# An antibody Fv against an ArsR family regulator

The target is an ArsR family transcriptional regulator from Chloroflexota, possibly one domain of it. Its site spans several helices and a short loop, combining nonpolar surface with acidic and basic side chains.

Target sequence: MSEYLSDADAITDFAAYPPPVEPAFFNTGVYQALADPKRLAILYALAKRPYHVMALAEELNMPQSTVSRHLRILRQQSLVTKERNGAFITYRLADRRIIQVMEVVRQIMSNLMEKKTAVLQE

Starting Fv, numbered sequentially along each chain: VH: EVKLEESGGGLVQAGGSMKLSCVASGFTSSNYSMNWVRQSPEKGLEWVAEIWIWFLFLATHYAESVKGRFSISRDDSRSTVYLQMNNLRAEDTGIYYCTRFRVVSGERSYYWGQGTSVTVSS VL: DIVLTQSPASLAVSPGQRATISCRPSESLDDDGDYAVNWFQQKPGQPPKLLIYADSKLHSGVPARFTGSGSGTDFSLNIHPMEEDDIAMYFCQQTFEEPPTFGGGTKLEIK

Folding the sequences together gives this model.
Amino acid sequence: MSEYLSDADAITDFAAYPPPVEPAFFNTGVYQALADPKRLAILYALAKRPYHVMALAEELNMPQSTVSRHLRILRQQSLVTKERNGAFITYRLADRRIIQVMEVVRQIMSNLMEKKTAVLQE
Amino acid sequence: EVKLEESGGGLVQAGGSMKLSCVASGFTSSNYSMNWVRQSPEKGLEWVAEIWIWFLFLATHYAESVKGRFSISRDDSRSTVYLQMNNLRAEDTGIYYCTRFRVVSGERSYYWGQGTSVTVSS
Amino acid sequence: DIVLTQSPASLAVSPGQRATISCRPSESLDDDGDYAVNWFQQKPGQPPKLLIYADSKLHSGVPARFTGSGSGTDFSLNIHPMEEDDIAMYFCQQTFEEPPTFGGGTKLEIK
């Protein structure tokens, strides 16, 4: 942390962590799709196993139409895929690494809560 | 078997505050969708707020007419969901029901309490 | 928000005849197999009770004389034959998008 205090360290840190220049693949659409607790829960449920919509609705205590709407939003951003197995359509994660991202965020938030609690107890 | 019981209603002046409680019994899961729905002669049934919980995920939603004034919360150790109502208006007058939505084996169930009456005097 | 327009507001039907209640959403609910409309019955002094879910599916313990049908912007509840026990308020509800909304209600009476 102290290495960020000089102009040289600031320049070095910027070069090490430059702003993303990659085009539209990191656009607000992906972040907007992730900015909903019900959609995050869907991703975590799919991390355990694939689901068809009725089973997912039962797992999440949501109407099937609500689940279908959320799955559409997630699929539009390529976060989930659907797969036809005969008469059934099954949804699954497109890339399981999205769960790793969510777990890192959860750990960061947990650590921040611990720091806040320690300060209040002083 | 399963019960929802509302309490905390009564008469209140416009601009005042009131807190409703909904005690749930006969439910074994800590994952749930609980809603407040109100009813008046003028507007009929009107959804007010939702609290939805699936493991560590929590979502709250509010009708536009109550957003910023009402707050839904829970105390799971008491199996109770609350509706804090602030800056009450005459149009908030009605019978307030708590409801619980479930899907079990593809069948939808809506459990309703008996309702608690809220009257906002001008 | 999706507005549900119910008609008629009040309906009187002779015993044994057919009662039909209409529910018209402000936008189409006709999407990829969505089953988004519920029907509730409410008798005086009681909370609403689920009759029909997923447009047309009968809830457990509800008599077969209740049928739900429709799609898109036109949904209906039919009661045939009409019985005295069916005197109540009837509400449709959509769950197609959040927030879930209700129709204005239809008062059903015996003629």

All structures here are predicted, and every change in binding is a model's estimate rather than a measurement.

At the start, heavy CDR-H2 covers target Pro37 to Ala45 and reaches Glu59 and Leu60, while CDR-H3 meets Glu58 and the Asn61–Pro63 loop. Acidic binder residues pair with target Lys38 and Arg72. Each variant is compared with its parent, the best design so far.

## The central loop and the aromatic patch

Heavy Phe101 to Ser with light Asp34 to Glu leaves the ranking about level, so the parent stays. Serine gives up the ring's packing on target Asn61, Met62 and Pro63. Glutamate trades a salt bridge with target Arg72 for contact with Ser65 and Ser68. Neither original interaction seems essential.

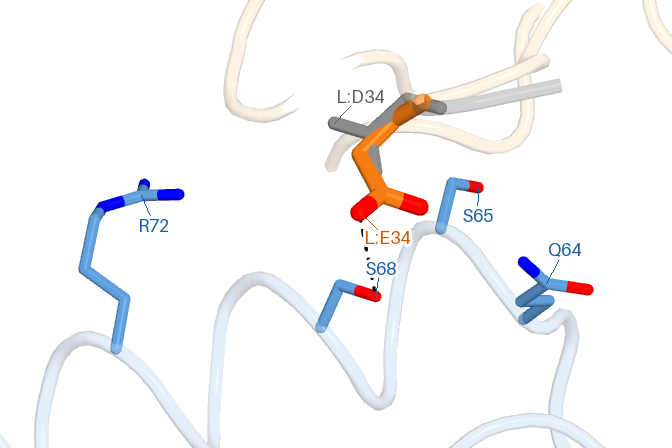
Light Asp34 to Glu near target Ser65, Ser68 and Arg72, with the old side chain gray, the new one orange and target residues blue. Throughout, dashed lines are the polar contacts of just the one model drawn; a bond that most other predictions lack is treated as absent in the text.

Heavy Phe57 to Ile with heavy Gly106 to Asn also makes little predicted difference and is not kept. Isoleucine retains target Ala41 and Tyr44 and exchanges Leu40 for Pro37, suggesting that a branched hydrophobe can stand in for the ring. Asn106 rests on target Met54, which glycine only grazes.

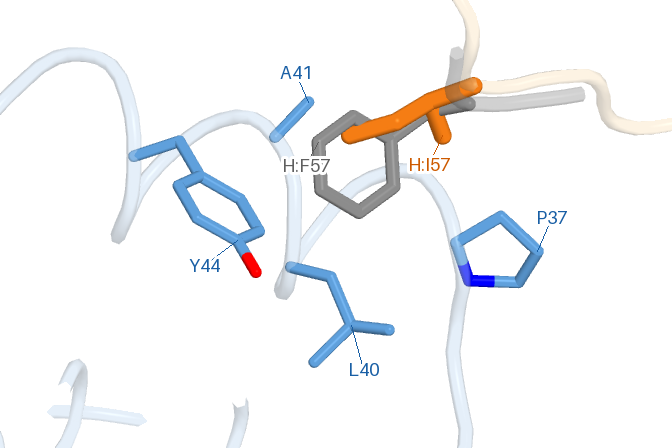
Heavy Phe57 to Ile beside target Pro37, Leu40, Ala41 and Tyr44.

Heavy Leu56 to Phe with light Asp31 to Glu is predicted to boost binding, and this variant becomes the parent. Leucine hardly reaches target Arg106, whereas phenylalanine packs against both it and Tyr44. The longer Glu31 keeps the salt bridge to target Arg72 and adds packing, while heavy Trp52 gains target Met62. Fuller contact may explain the gain, but neither substitution is isolated.

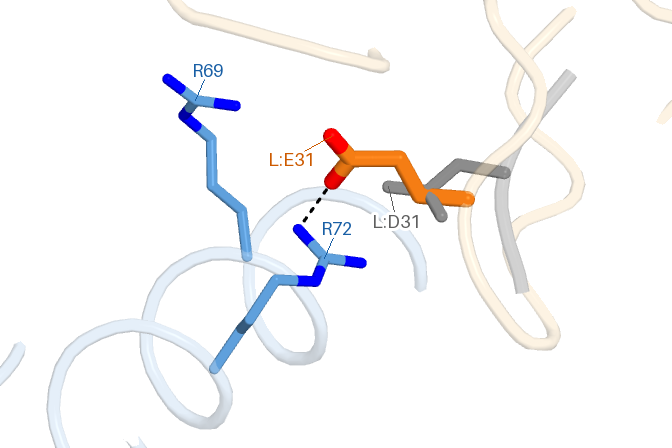
Light Asp31 to Glu with target Arg69 and Arg72.

## Charged contacts and the rim

Heavy Glu50 to Thr with heavy Arg108 to Phe ranks lower and is dropped. Short, neutral threonine loses the salt bridge to target Lys38, and heavy Trp52 shifts its packing from target Leu60 to Pro37. Position 108 stays marginal, brushing target Pro63 instead of Gln64. The lost charge pair is the likeliest cause.

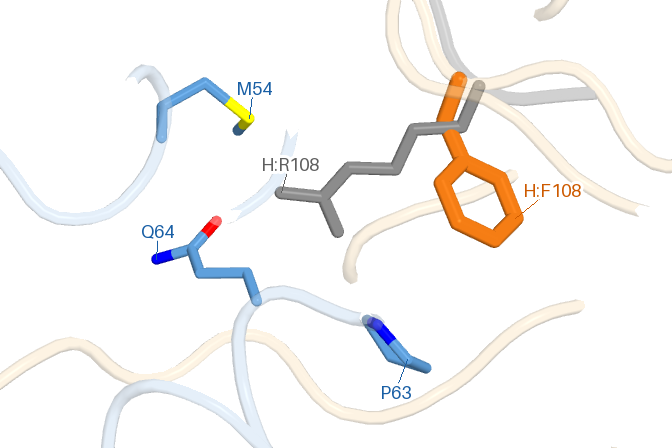
Heavy Arg108 to Phe near target Met54, Pro63 and Gln64.

With heavy Leu58 to Thr and heavy Ser105 to Lys, the predicted effect is neutral and the parent stands. Position 58 still only skims target Pro37. Position 105 hydrogen-bonds to target Glu58 through its own backbone, which either residue can do, and lysine adds no salt bridge.

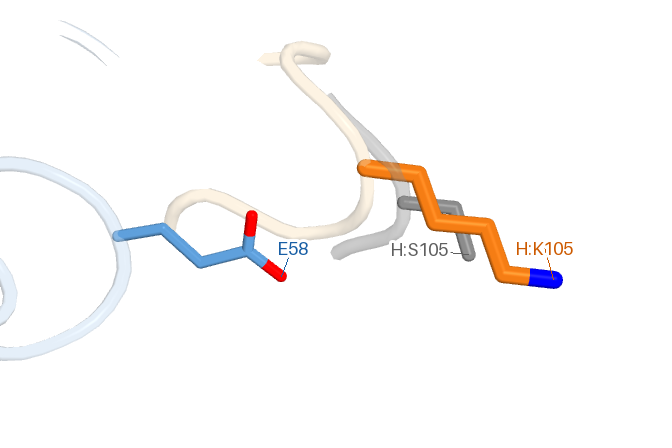
Heavy Ser105 to Lys beside target Glu58.

Heavy Phe56 to Gly, heavy Gly106 to Arg and light Glu31 to Arg together rank about even with the parent, which is retained. Glycine loses target Tyr44 and Arg106, and light Arg31 still packs on target Arg72 but puts like charges together. Heavy Arg106 gains packing on target Met54. That might compensate, but the contacts do not really explain the tolerance.

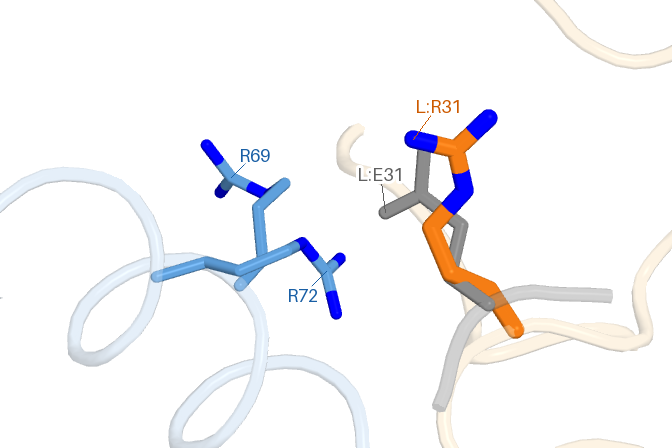
Light Glu31 to Arg with target Arg69 and Arg72.

Heavy Tyr32 to Thr with heavy Leu58 to Tyr is inferior by the score and is set aside. Before and after, position 32 just brushes target Asn61 and position 58 just brushes Pro37, so the contacts offer no reason. Tyr32 might help support the binder's own loops.

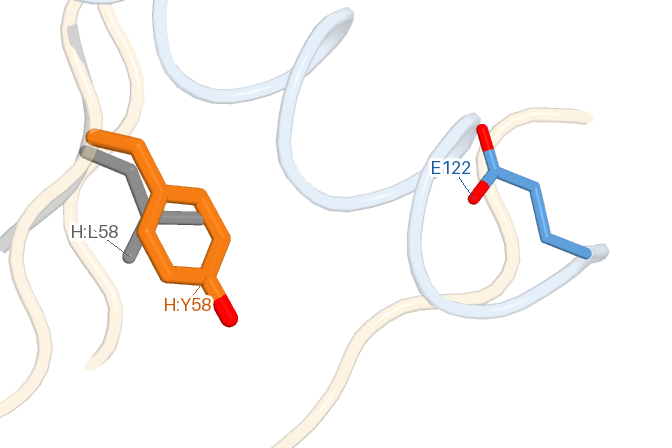
Heavy Leu58 to Tyr, shown with target Glu122.

Light Asp55 to Ala with light Glu97 to Asp leaves predicted binding essentially unchanged and is not adopted. Position 55 has no lasting target contact either way. Asp97 forms a salt bridge with target Arg69, which glutamate scarcely reaches. Light Asp34 meanwhile gains target Gln64 and a hydrogen bond to the Ser65 backbone, but loses one to Ser68. A new charge pair evidently does not guarantee a gain.

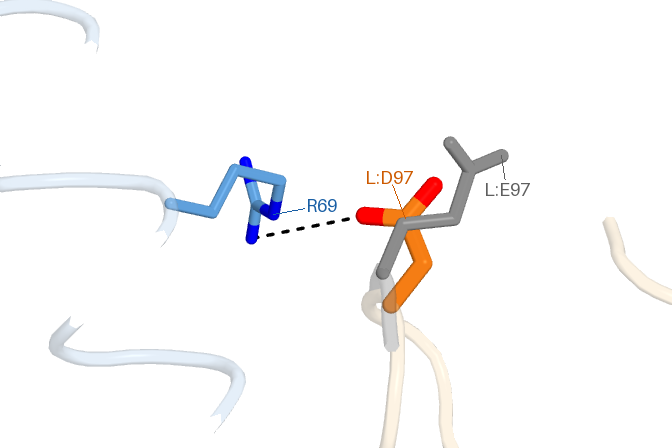
Light Glu97 to Asp facing target Arg69.

## CDR-H2 and its neighbors

Heavy Tyr32 to Asn, heavy Ala59 to Pro and light Asp32 to Asn are together predicted to impair binding severely, and the variant is discarded. The model cannot place it reliably, so its contacts are unknown. In the parent, Ala59 sits against target Pro37, while the other positions only graze Asn61 and Arg72. Proline could distort the CDR-H2 backbone, though any of the substitutions may contribute.

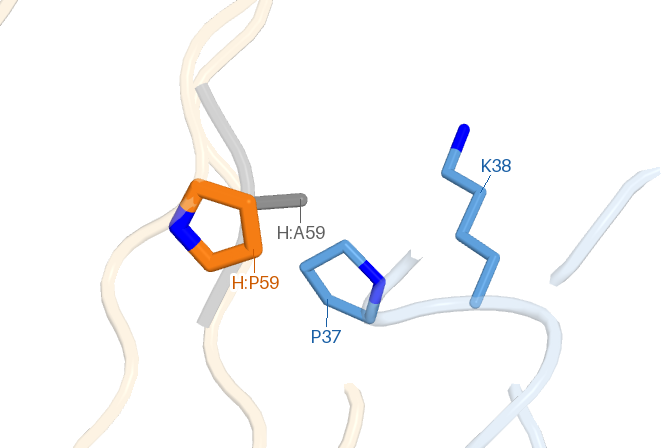
Heavy Ala59 to Pro near target Pro37 and Lys38.

For heavy Phe55 to Lys with heavy Val103 to Thr, the predicted effect is positive, and both are carried forward. Phenylalanine makes only glancing contact with target Glu59, whereas lysine lies against Tyr44. Threonine keeps valine's packing on target Glu58. Heavy Phe57 gains target Met102, and heavy Trp52 loses its packing on Leu60. Both substitutions place more polar groups near acidic surface, which may help, although neither forms a salt bridge.

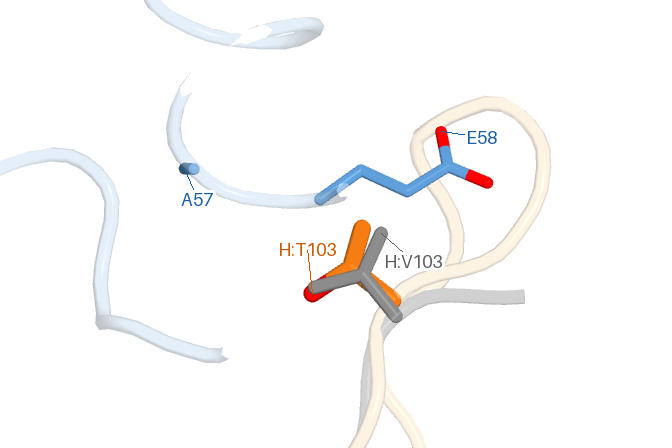
Heavy Val103 to Thr beside target Ala57 and Glu58.

Heavy Tyr32 to Asp, heavy Ala59 to Thr and heavy Phe101 to Met form a variant that ranks lower and is not kept. Met101 preserves packing on target Asn61 to Pro63 and adds a hydrogen bond from its backbone to Asn61. Thr59 touches target Lys38 as well as Pro37, and Asp32 remains peripheral. These added contacts cannot explain the decline, which again accompanies the loss of Tyr32.

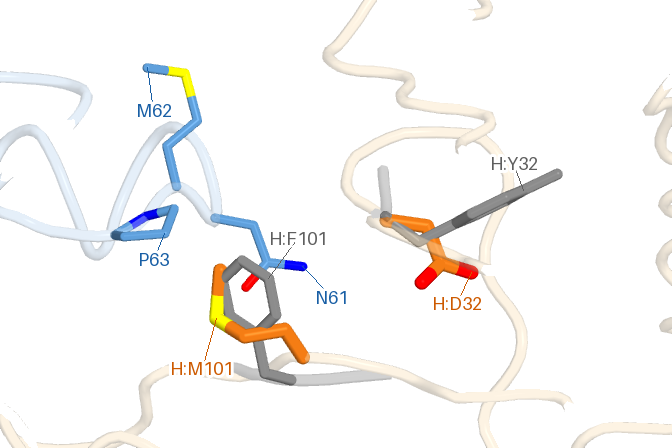
Heavy Phe101 to Met and heavy Tyr32 to Asp around target Asn61, Met62 and Pro63.

Heavy Trp52 to Phe with heavy Phe101 to Ile is predicted to diminish binding, so the parent remains. Phe52 keeps target Lys38 and Ala41 and adds Met62, but it lacks an indole NH and loses the hydrogen bond to the Leu60 backbone. Ile101 retains only target Pro63. Light Thr95 and Glu98 gain hydrogen bonds to target Thr66 and His70. Since serine is tolerated at 101, the tryptophan's loss is the stronger suspect.

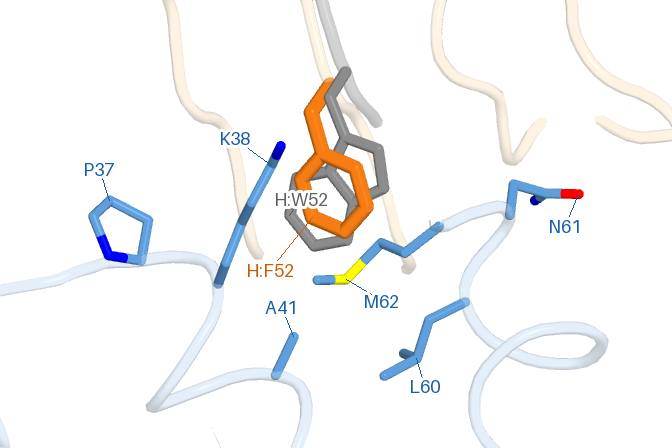
Heavy Trp52 to Phe among target Lys38, Ala41, Leu60 and Met62.

Heavy Phe56 to Tyr with light Glu31 to Met ranks far lower and is rejected. No dependable complex is predicted. The substitutions add a hydroxyl to the ring lying on target Tyr44 and Arg106, and remove an acid paired with Arg72. The earlier variant with Gly56 and Arg31 holds level without either parental side chain, so simple contact loss is a poor explanation and the cause remains open.

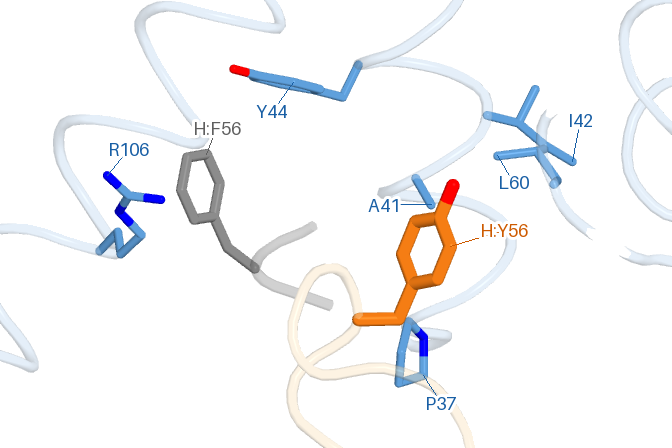
Heavy Phe56 to Tyr, laid onto the parent's pose, near target Ala41, Tyr44 and Arg106.

## CDR-L3 and the basic helix

Heavy Phe101 to Ile, light Glu97 to Asp and light Pro100 to Tyr are jointly superior by the score and become the new parent. Ile101 withdraws from the target's Asn61–Pro63 loop. Tyr100, replacing a proline with no stable contact, packs on target Pro63 and hydrogen-bonds to Thr66. Asp97 packs on target Arg69 and forms a salt bridge with it.

Nearby, heavy Arg108 hydrogen-bonds to the target Met62 backbone, the light Phe96 backbone bonds to Thr66, and light Asp30 takes over the Arg72 salt bridge from Glu31. Ile101 and Asp97 each appear earlier without a gain, which points toward Tyr100 or the combination.

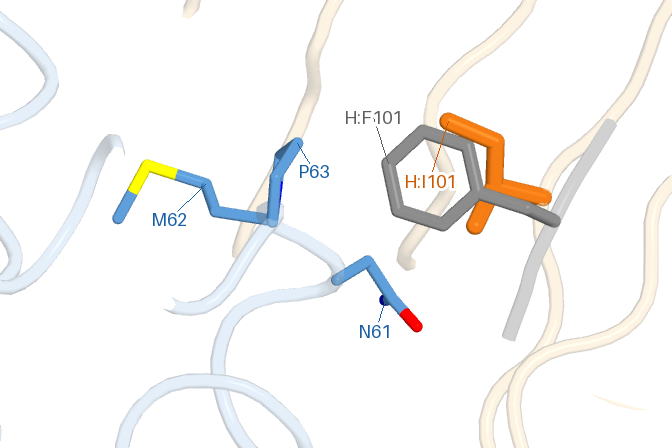
Heavy Phe101 to Ile by target Asn61, Met62 and Pro63.

Heavy Val104 to Lys with light Glu98 to Trp has a negative predicted effect and is not retained. Glu98 forms salt bridges to target Lys38 and Arg69, whereas tryptophan finds no consistent partner. The heavy Arg108–Met62 and light Asp30–Arg72 links also disappear. Lys104 newly packs on target Glu58, and heavy Trp52, Thr103 and Arg108 gain contacts with Leu60, Asn61 and Pro63, respectively. These apparently cannot offset the lost polar network.

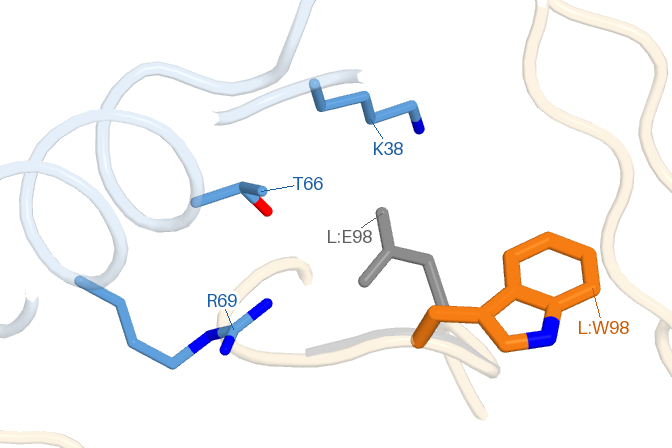
Light Glu98 to Trp near target Lys38, Thr66 and Arg69.

## What the target asks of a binder

The best design carries heavy Lys55, Phe56, Ile101 and Thr103 with light Glu31, Asp97 and Tyr100. It ranks far above the start, and its interface is predicted with confidence.

Final sequence: VH: EVKLEESGGGLVQAGGSMKLSCVASGFTSSNYSMNWVRQSPEKGLEWVAEIWIWKFFLATHYAESVKGRFSISRDDSRSTVYLQMNNLRAEDTGIYYCTRIRTVSGERSYYWGQGTSVTVSS VL: DIVLTQSPASLAVSPGQRATISCRPSESLDEDGDYAVNWFQQKPGQPPKLLIYADSKLHSGVPARFTGSGSGTDFSLNIHPMEEDDIAMYFCQQTFDEPYTFGGGTKLEIK

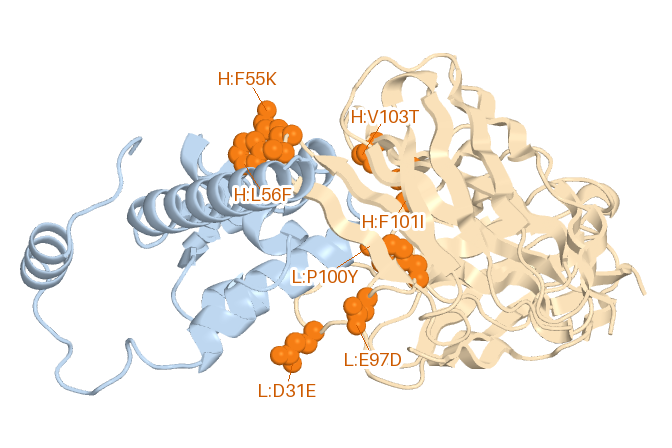
The final complex, with the target pale blue, the binder pale orange and side chains that differ from the start as orange spheres.

The predictions favor a hydrophobic CDR-H2 over target Ala41 and Tyr44. Heavy Trp52 and Trp54 combine packing with hydrogen bonds to the Leu60 and Glu59 backbones, although Trp54 is never varied. Phe56 and Phe57 extend the patch to Arg106 and Met102, with isoleucine tolerated at 57.

They also favor acids facing the target's basic residues: heavy Glu50 and light Glu98 at Lys38, and light Asp97 and Glu98 at Arg69. The partner for Arg72 appears more flexible. At target Pro63 and Thr66, light Tyr100 offers a ring and a hydroxyl alongside Thr95, and a ring at heavy 101 appears dispensable.

The predictions argue against removing the acids at Lys38, shrinking heavy Trp52, replacing heavy Tyr32, putting proline at heavy 59, or combining heavy Tyr56 with light Met31. Each warning comes from combined substitutions, so individual effects remain inferred.